A tryptophan lies among the strand residues of bacterial small ribosomal subunit protein bS6, offering a broad aromatic surface to a binder. Around it are nonpolar side chains, several charged ones and a neighbouring loop. The binder here is a nanobody, numbered sequentially along its chain, as is the target. Every structure and outcome below is computed, with no binding measured.

Target sequence: MRKYEGMIIIDPKLEEEKIKEKIEDVKKIIEKKGKIEKIDEWGKRQLAYPIKKREEGYYLVIEFEADGSVIQDLRKHMDIGTDYLRYMFIRR

Starting nanobody: DVQLQASGGGSVQAGGSLRLSCVASQNISGMRYVGWYRQVPGSQRERVALIFSGLPAYAGSVEGRFTISRDNAKNSIYLQMNNLKPEDSAVYYCRAANEDDYWGQGTQVTVSS

Modelled complex:
């Protein structure tokens, strides 16, 4: 298991309930084989320039422990559709 | 190996301004994340401002007062701090990251009432 910091931007045009669902999806994937240390929800923030015609983004930072298979599962999940605008994982 | 050198801290009265600079030893244009953090003794390091894949974001306590920027030609990250308050007093650390994670040594900001 290694420590990671995940930086995720969720589509702010989604309903509040849907945004919470997307956050829970990420948490469930991590918790299957890992452990969440901290979740830092910054919420909606103004973008410096548009992503997919969005001028805002819902910012989330998750600190967690997991193995590399969880990272692959997260990438696969977040690459489906358009609900996750950007993401990045930093190995700590 | 990337080394970050933070500077620009100092003492200022409340309402004043400071500009922090962070110079990298190597080209950081490929770093998808840059940020500024702050820490007071006895507390955990707090995320203050960041640019993630070109998109800036700020902690609520500094939004509208602080501006993060980067200048890839100068391998530098900046934090413009306006309307400073005593609660902004801390050691400020810059960070640059992608798969690997690099931190500056810190620069002290002291805001007196």
């Amino acid at each position: 298991m290694r420590k990671y910091e995940g930086m995720i931007i969720i589509d702010p045009k989604l309903e509040e309930e849907k945004i919470k669902e997307k956050i829970e999806d990420v948490k469930k994937i991590i918790e299957k084989k890992g452990k969440i240390e901290k979740i830092d929800e910054w919420g909606k923030r103004q973008l410096a320039y548009p992503i997919k015609k969005r001028e805002e983004g819902y910012y989330l930072v998750i600190e967690f422990e997991a193995d590399g298979s969880v990272i692959q599962d997260l990438r696969k999940h977040m690459d489906i559709g358009t609900d996750y605008l950007r993401y990045m994982f930093i190995r700590r | 190996d990337v080394q970050l050198q933070a500077s620009g801290g100092g003492s200022v009265q409340a309402g004043g301004s400071l500009r922090l600079s962070c110079v990298a030893s190597q080209n950081i244009s490929g770093m998808r994340y840059v940020g500024w953090y702050r820490q007071v003794p006895g507390s955990q390091r707090e995320r203050v401002a960041l640019i993630f894949s070109g998109l800036p974001a700020y902690a609520g306590s500094v939004e509208g007062r602080f501006t993060i920027s980067r200048d890839n030609a100068k391998n530098s990250i900046y934090l413009q701090m306006n309307n400073l308050k005593p609660e902004d007093s801390a050691v400020y650390y810059c960070r640059a990251a992608n798969e690997d994670d690099y931190w500056g040594q810190g620069t002290q900001v002291t805001v007196s009432s």

In the starting model, the binder's Arg47, Leu50, Ala57 and Ala59 gather around that tryptophan, Trp42. Binder Tyr33 and Phe52 cover the target's Met7 and Met88, while Leu55 and Pro56 of CDR2 meet the target loop running from Leu47 to Ile51. Binder Arg47 and Arg95 both pair with target Glu5, and CDR3 lies along target Ile90 and Arg91. Substitutions are always in the binder, and each candidate is compared with the parent sequence, the best design up to that point.

## Candidate 1: positions 58 and 95

Tyr58 to Trp with Arg95 to Pro scores below the parent sequence. In the parent, the backbone of Tyr58 in CDR2 hydrogen bonds to target Arg45, and Arg95 in CDR3 forms a salt bridge with target Glu5. The candidate has no reliable pose. Proline removes the charge and constrains the backbone, a plausible cause, though the tryptophan may contribute.

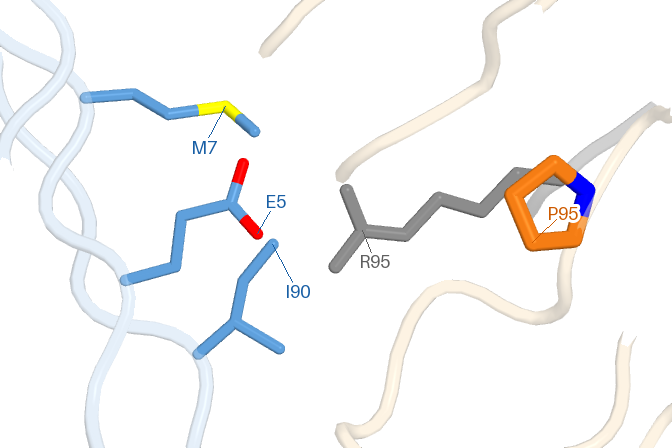
Arg95 to Pro, laid onto the earlier pose near target Glu5, Met7 and Ile90, with the old side chain gray, the new one orange and target residues blue. Throughout, dashed lines are the polar contacts of just the one model drawn; the description keeps to bonds found in a majority of the models.

## Candidate 2: position 59

With Ala59 to Trp, the modelled interaction gets much weaker. The small CDR2 alanine rests against target Trp42, and its replacement leaves the binder without a dependable placement. There is probably too little room for a second indole here.

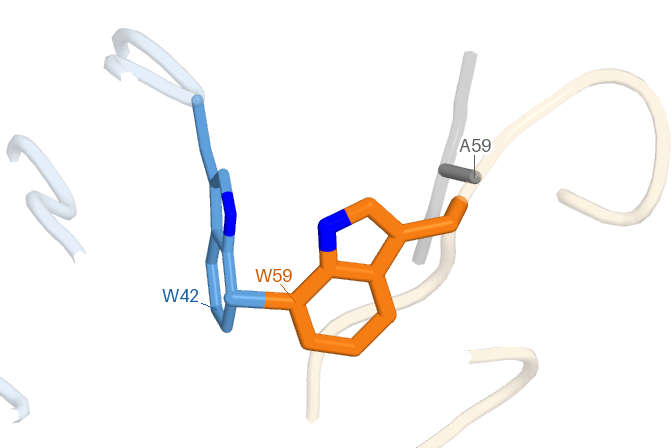
Ala59 to Trp beside target Trp42.

## Candidate 3: position 55

Leu55 to Trp scores level with the parent sequence. Leucine lies against Leu47, Tyr49 and Ile51 of the target loop, and tryptophan keeps these partners while adding Ala48. The loop seems to accommodate extra nonpolar bulk without rewarding it, so leucine stays.

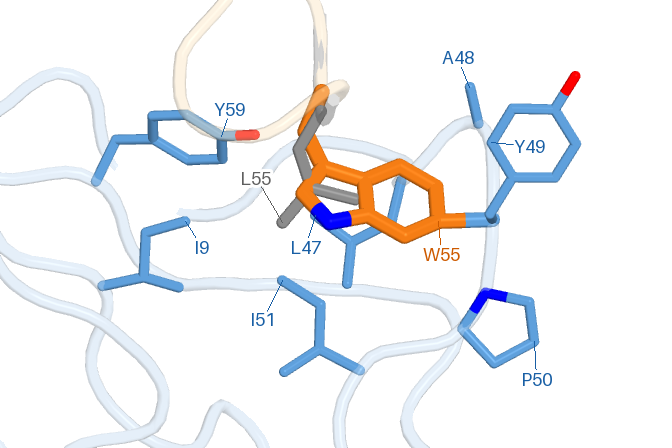
Leu55 to Trp among target Leu47, Ala48, Tyr49 and Ile51.

## Candidate 4: position 58

Tyr58 to Phe leaves the modelled interaction essentially unchanged. The hydrogen bond to target Arg45 comes from the binder's backbone and survives the substitution, which suggests the hydroxyl contributes little.

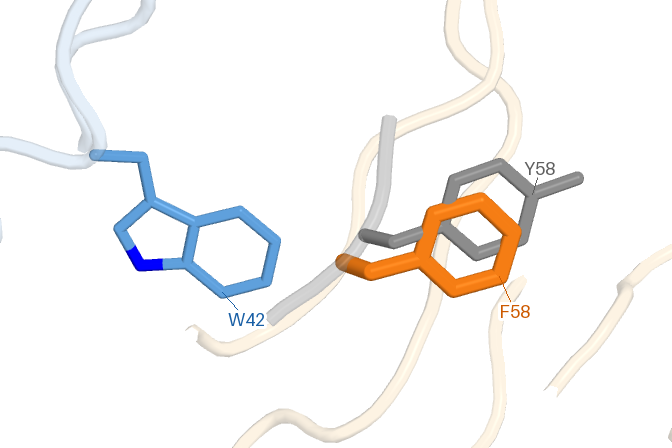
Tyr58 to Phe near target Trp42.

## Candidate 5: positions 59 and 98

Ala59 to Asn together with Asn98 to Arg makes no appreciable difference to the ranking. Asn59 only grazes target Trp42, where alanine sat closely. In CDR3, position 98 remains at the fringe of target Met88, Phe89 and Ile90 with either side chain. Neither substitution is kept.

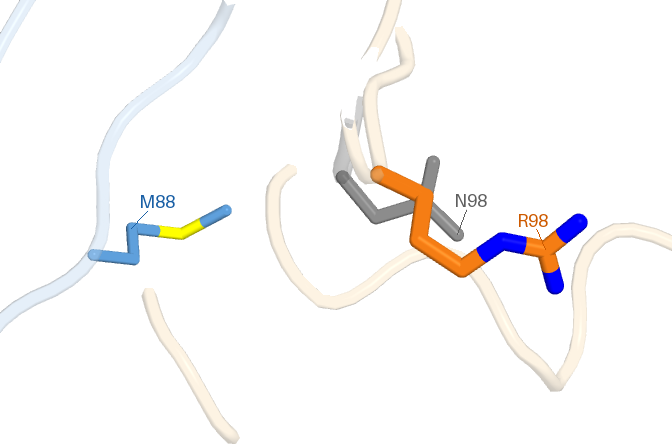
Asn98 to Arg near target Met88.

## Candidate 6: positions 31 and 53

Met31 to Phe with Ser53 to Asp scores above the parent sequence. Position 31 in CDR1 has no lasting target contact before or after. Ser53 in CDR2 also had none, but Asp53 forms a salt bridge with target Arg86 and a hydrogen bond from its own backbone to target Tyr49. Binder Glu63 also pairs with target Arg45, as binder Ala57 loses touch with that arginine.

The new charge pairing is the likelier source of the gain, although this candidate cannot separate the substitutions. Both are carried forward.

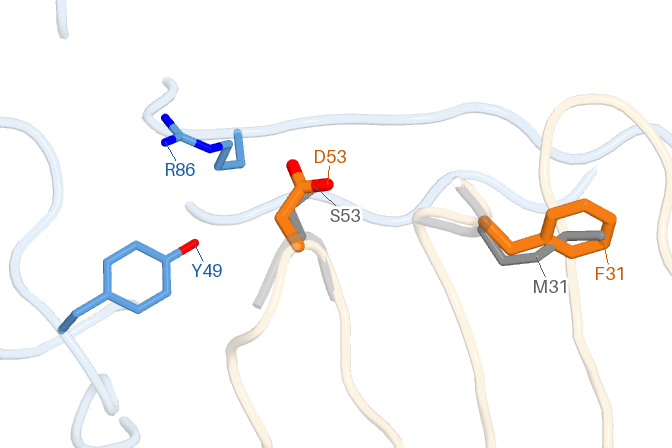
Ser53 to Asp and Met31 to Phe, with target Tyr49 and Arg86.

## Candidate 7: positions 53 and 58

The modelled interaction gets weaker with Asp53 to Tyr and Tyr58 to Phe. Tyr53 leans on target Arg86, with neither the salt bridge nor the bond to target Tyr49. Phe58 loses its backbone bond to target Arg45. The links from binder Arg32 to the target's Tyr87 backbone and from binder Glu63 to target Arg45 also disappear. Since Phe58 was harmless in the earlier parent, suspicion falls mainly on position 53.

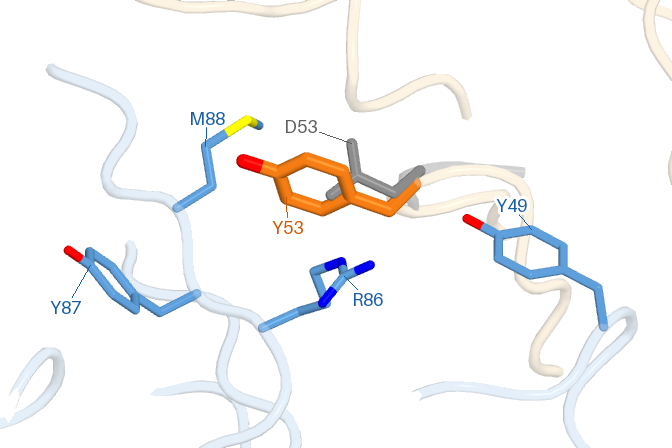
Asp53 to Tyr among target Tyr49, Arg86, Tyr87 and Met88.

## Candidate 8: position 95

Arg95 to Lys makes the modelled interaction stronger. The salt bridge with target Glu5 persists, binder Tyr37 gains a hydrogen bond to the same glutamate, and binder Asp101 makes a backbone-to-backbone bond with target Arg91. Lysine's smaller charged tip may let its neighbours settle more closely. Lys95 joins the parent sequence.

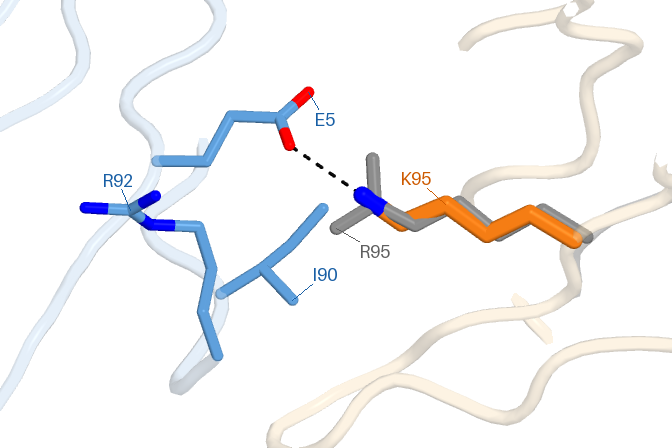
Arg95 to Lys with target Glu5, Ile90 and Arg92.

## Candidate 9: position 54

Gly54 to Arg scores on a par with the parent sequence. Both residues merely brush target Ala48 and Tyr49, so the long side chain apparently finds no useful partner from this CDR2 position. Glycine is retained.

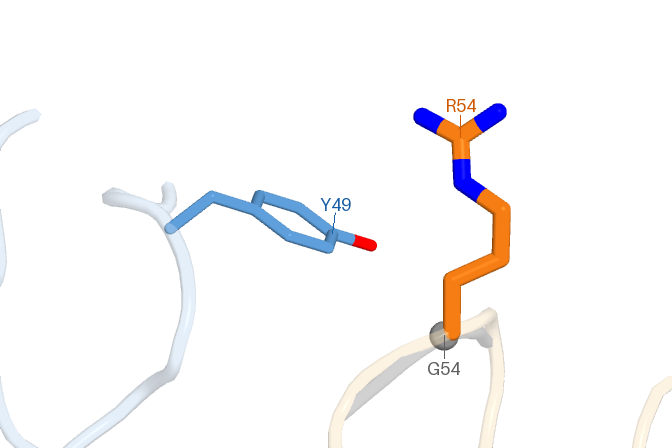
Gly54 to Arg near target Tyr49.

## Candidate 10: position 95

Lys95 to His scores far below the parent sequence. Histidine, shorter and mostly uncharged, hardly reaches target Glu5, and the salt bridge is gone. Binder Asp101 trades its backbone bond with target Arg91 for a salt bridge with target Arg92, which also comes close to the like-charged binder Arg47. The missing charge and this rearrangement probably share the blame.

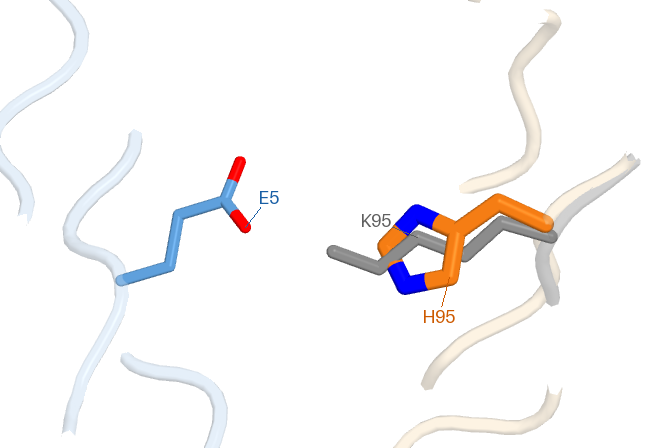
Lys95 to His opposite target Glu5.

## Candidate 11: positions 54 and 95

Combining Gly54 to Leu with Lys95 to Glu makes the modelled interaction much weaker. Leu54 gains packing against target Tyr49, but Glu95 puts a negative charge beside target Glu5. Binder Tyr37 loses its bond to Glu5, and binder Arg47 loses its salt bridges with target Asp40 and Glu63. Repulsion at this acidic patch is the natural reading, though the leucine's effect is not isolated.

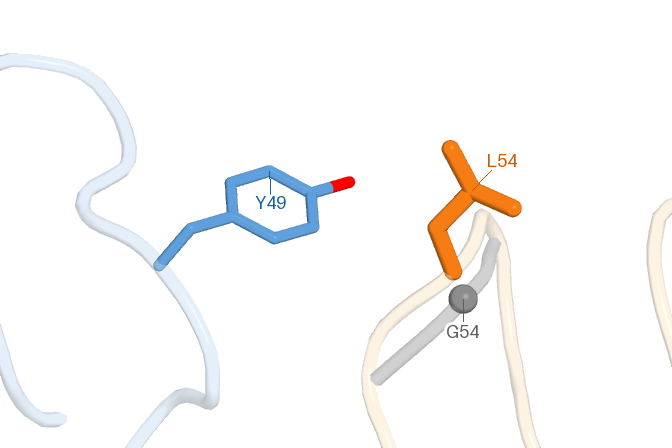
Gly54 to Leu beside target Tyr49.

## Candidate 12: positions 50 and 53

Leu50 to Tyr with Asp53 to His scores far below the parent sequence. Leu50 in CDR2 had nestled against target Met7 and Trp42, and Asp53 had paired with target Arg86. No trustworthy pose emerges, so crowding by the tyrosine, loss of the acid, or both could be responsible.

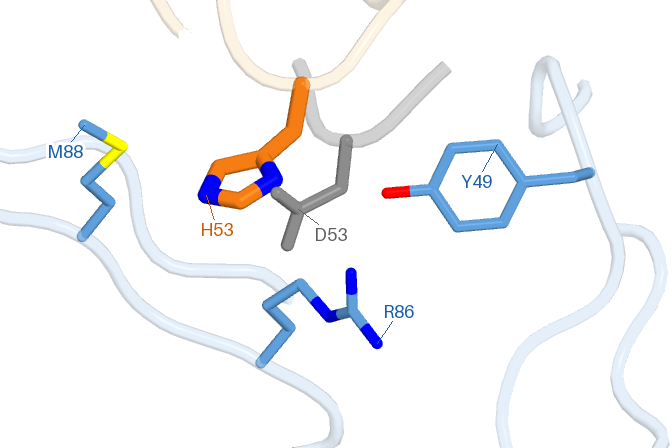
Asp53 to His near target Tyr49, Arg86 and Met88.

## Candidate 13: position 53

Under Asp53 to Asn, the modelled interaction gets much weaker. Asparagine is nearly the same shape and keeps the backbone bond to target Tyr49, but it cannot form the salt bridge with target Arg86. This is the cleanest evidence that the negative charge matters here.

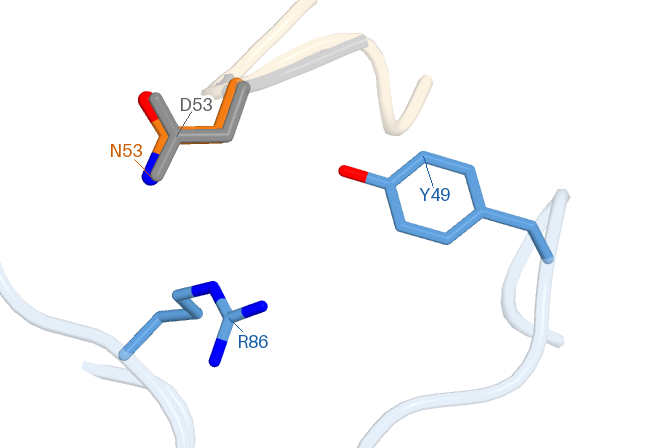
Asp53 to Asn with target Tyr49 and Arg86.

## Candidate 14: position 52

Phe52 to Asn scores far below the parent sequence. The CDR2 phenyl ring sits among target Met7, Ile9, Arg86, Tyr87 and Met88, and with asparagine the binder's position becomes uncertain. A small polar amide presumably cannot fill this largely nonpolar site.

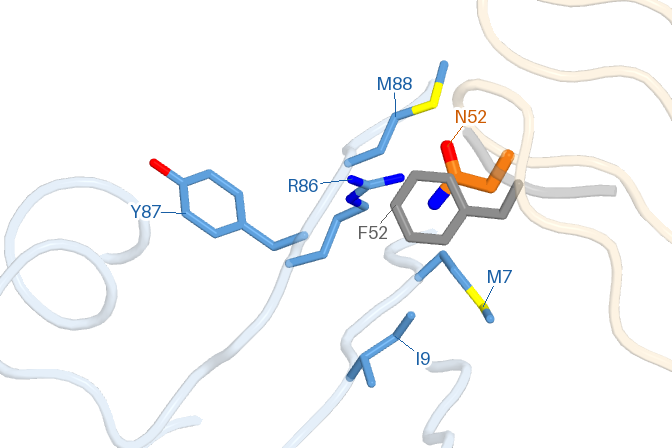
Phe52 to Asn among target Met7, Ile9, Arg86, Tyr87 and Met88.

## Candidate 15: position 95

Lys95 to Ser weakens the modelled interaction. Serine keeps no steady contact with the target, and new packing of binder Asp101 against target Arg92 evidently does not make up for the lost pairing with target Glu5. The drop is smaller than with histidine, which suggests charge is only part of the story.

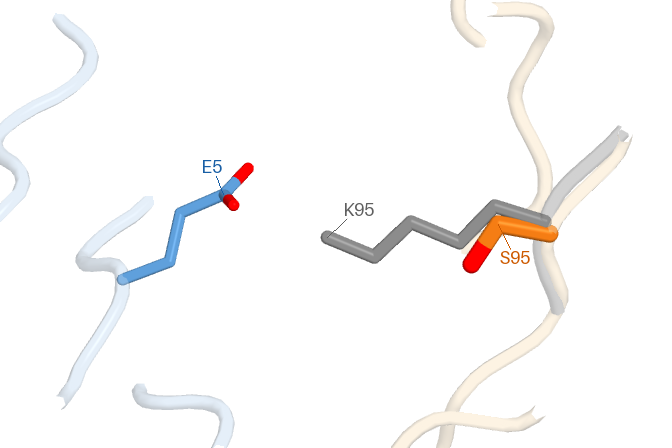
Lys95 to Ser opposite target Glu5.

## Candidate 16: position 97

Ala97 to Gly scores below the parent sequence. Alanine's methyl group presses on target Ile90, whereas glycine only skims Ile90 and Met88. Binder Arg47 also ends up near the like-charged target Lys38. Even this small nonpolar contact appears useful, and glycine may loosen CDR3 as well.

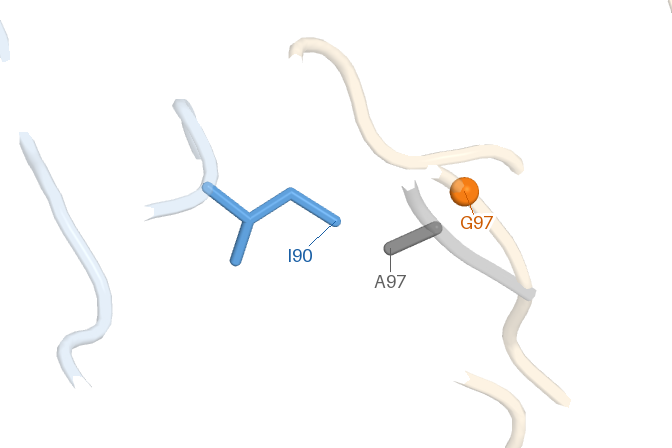
Ala97 to Gly beside target Ile90.

## Candidate 17: positions 52 and 95

Phe52 to Tyr plus Lys95 to Gly leaves the modelled interaction much weaker. The candidate cannot be placed with confidence. Tyrosine brings a hydroxyl to the site around target Met7 and Ile9, while glycine removes the charge facing target Glu5. Losing that charge is costly by itself, so this result cannot establish whether Tyr52 is tolerated.

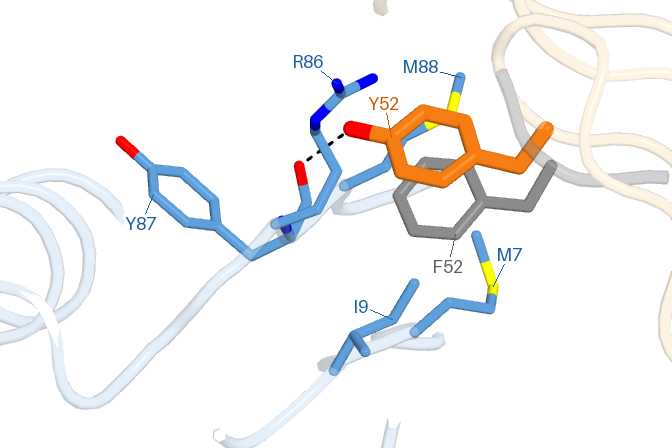
Phe52 to Tyr among target Met7, Ile9, Arg86, Tyr87 and Met88.

## Candidate 18: position 55

Leu55 to Asn scores far above the parent sequence. In this parent, leucine lies against target Leu47, Ala48 and Tyr49. Asparagine still packs against Leu47 and Tyr49, and adds hydrogen bonds to the backbone of Ala48 and Tyr49. The gain comes despite losing the bonds from binder Tyr37 to target Glu5 and from the Asp53 backbone to target Tyr49. The loop's backbone seems to offer polar partners that neither leucine nor tryptophan uses. Asn55 is kept.

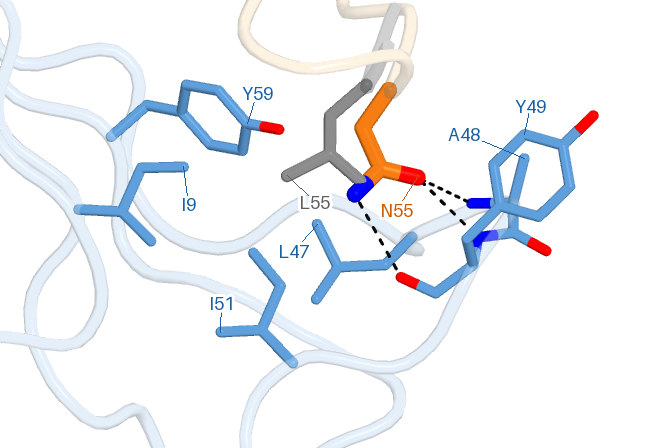
Leu55 to Asn at the target loop, with Leu47, Ala48, Tyr49 and Ile51.

## The resulting design

Candidate 18 is the best design overall, scoring far above the starting nanobody with a confidently predicted interface. It carries Met31 to Phe, Ser53 to Asp, Leu55 to Asn and Arg95 to Lys.

Final sequence: DVQLQASGGGSVQAGGSLRLSCVASQNISGFRYVGWYRQVPGSQRERVALIFDGNPAYAGSVEGRFTISRDNAKNSIYLQMNNLKPEDSAVYYCKAANEDDYWGQGTQVTVSS

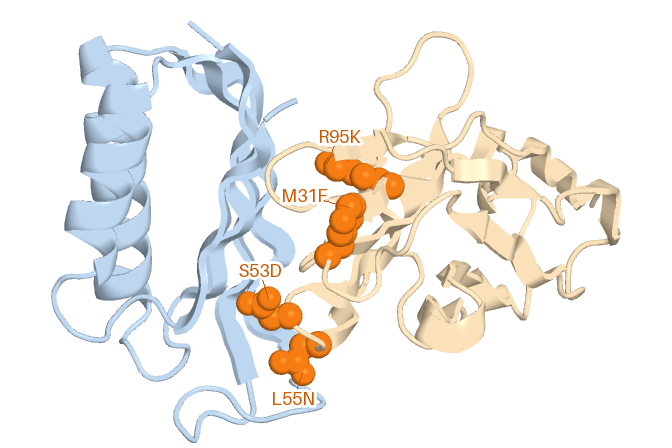
The final complex, with the target pale blue, the binder pale orange and side chains that differ from the start as orange spheres.

## What the target asks of a binder

The predictions favor a nonpolar centre with matched charges around it. Binder Phe52 supplies an aromatic ring to the site formed by target Met7, Ile9 and Met88, with Tyr33 alongside, and Ala97 supplies a methyl group to target Ile90. Target Trp42 is covered by modest side chains at binder positions 50, 57 and 59.

Among the charges, the models prefer aspartate at binder position 53 for target Arg86, and lysine over arginine at 95 for target Glu5. Binder Arg47 pairs with target Glu5, Asp40 and Glu63, binder Glu63 with target Arg45, and binder Glu99 and Asp100 with target Arg91, though none of these binder positions is tested by substitution. At the target loop, the predictions favor asparagine at binder position 55, where it can bond to the backbone.

They argue against removing or reversing the charge at 95, neutralizing 53, placing a small polar residue at 52, trimming 97 to glycine, or putting tryptophan at 59. Extra bulk at 54 or 55 brings no predicted benefit in the candidates tried.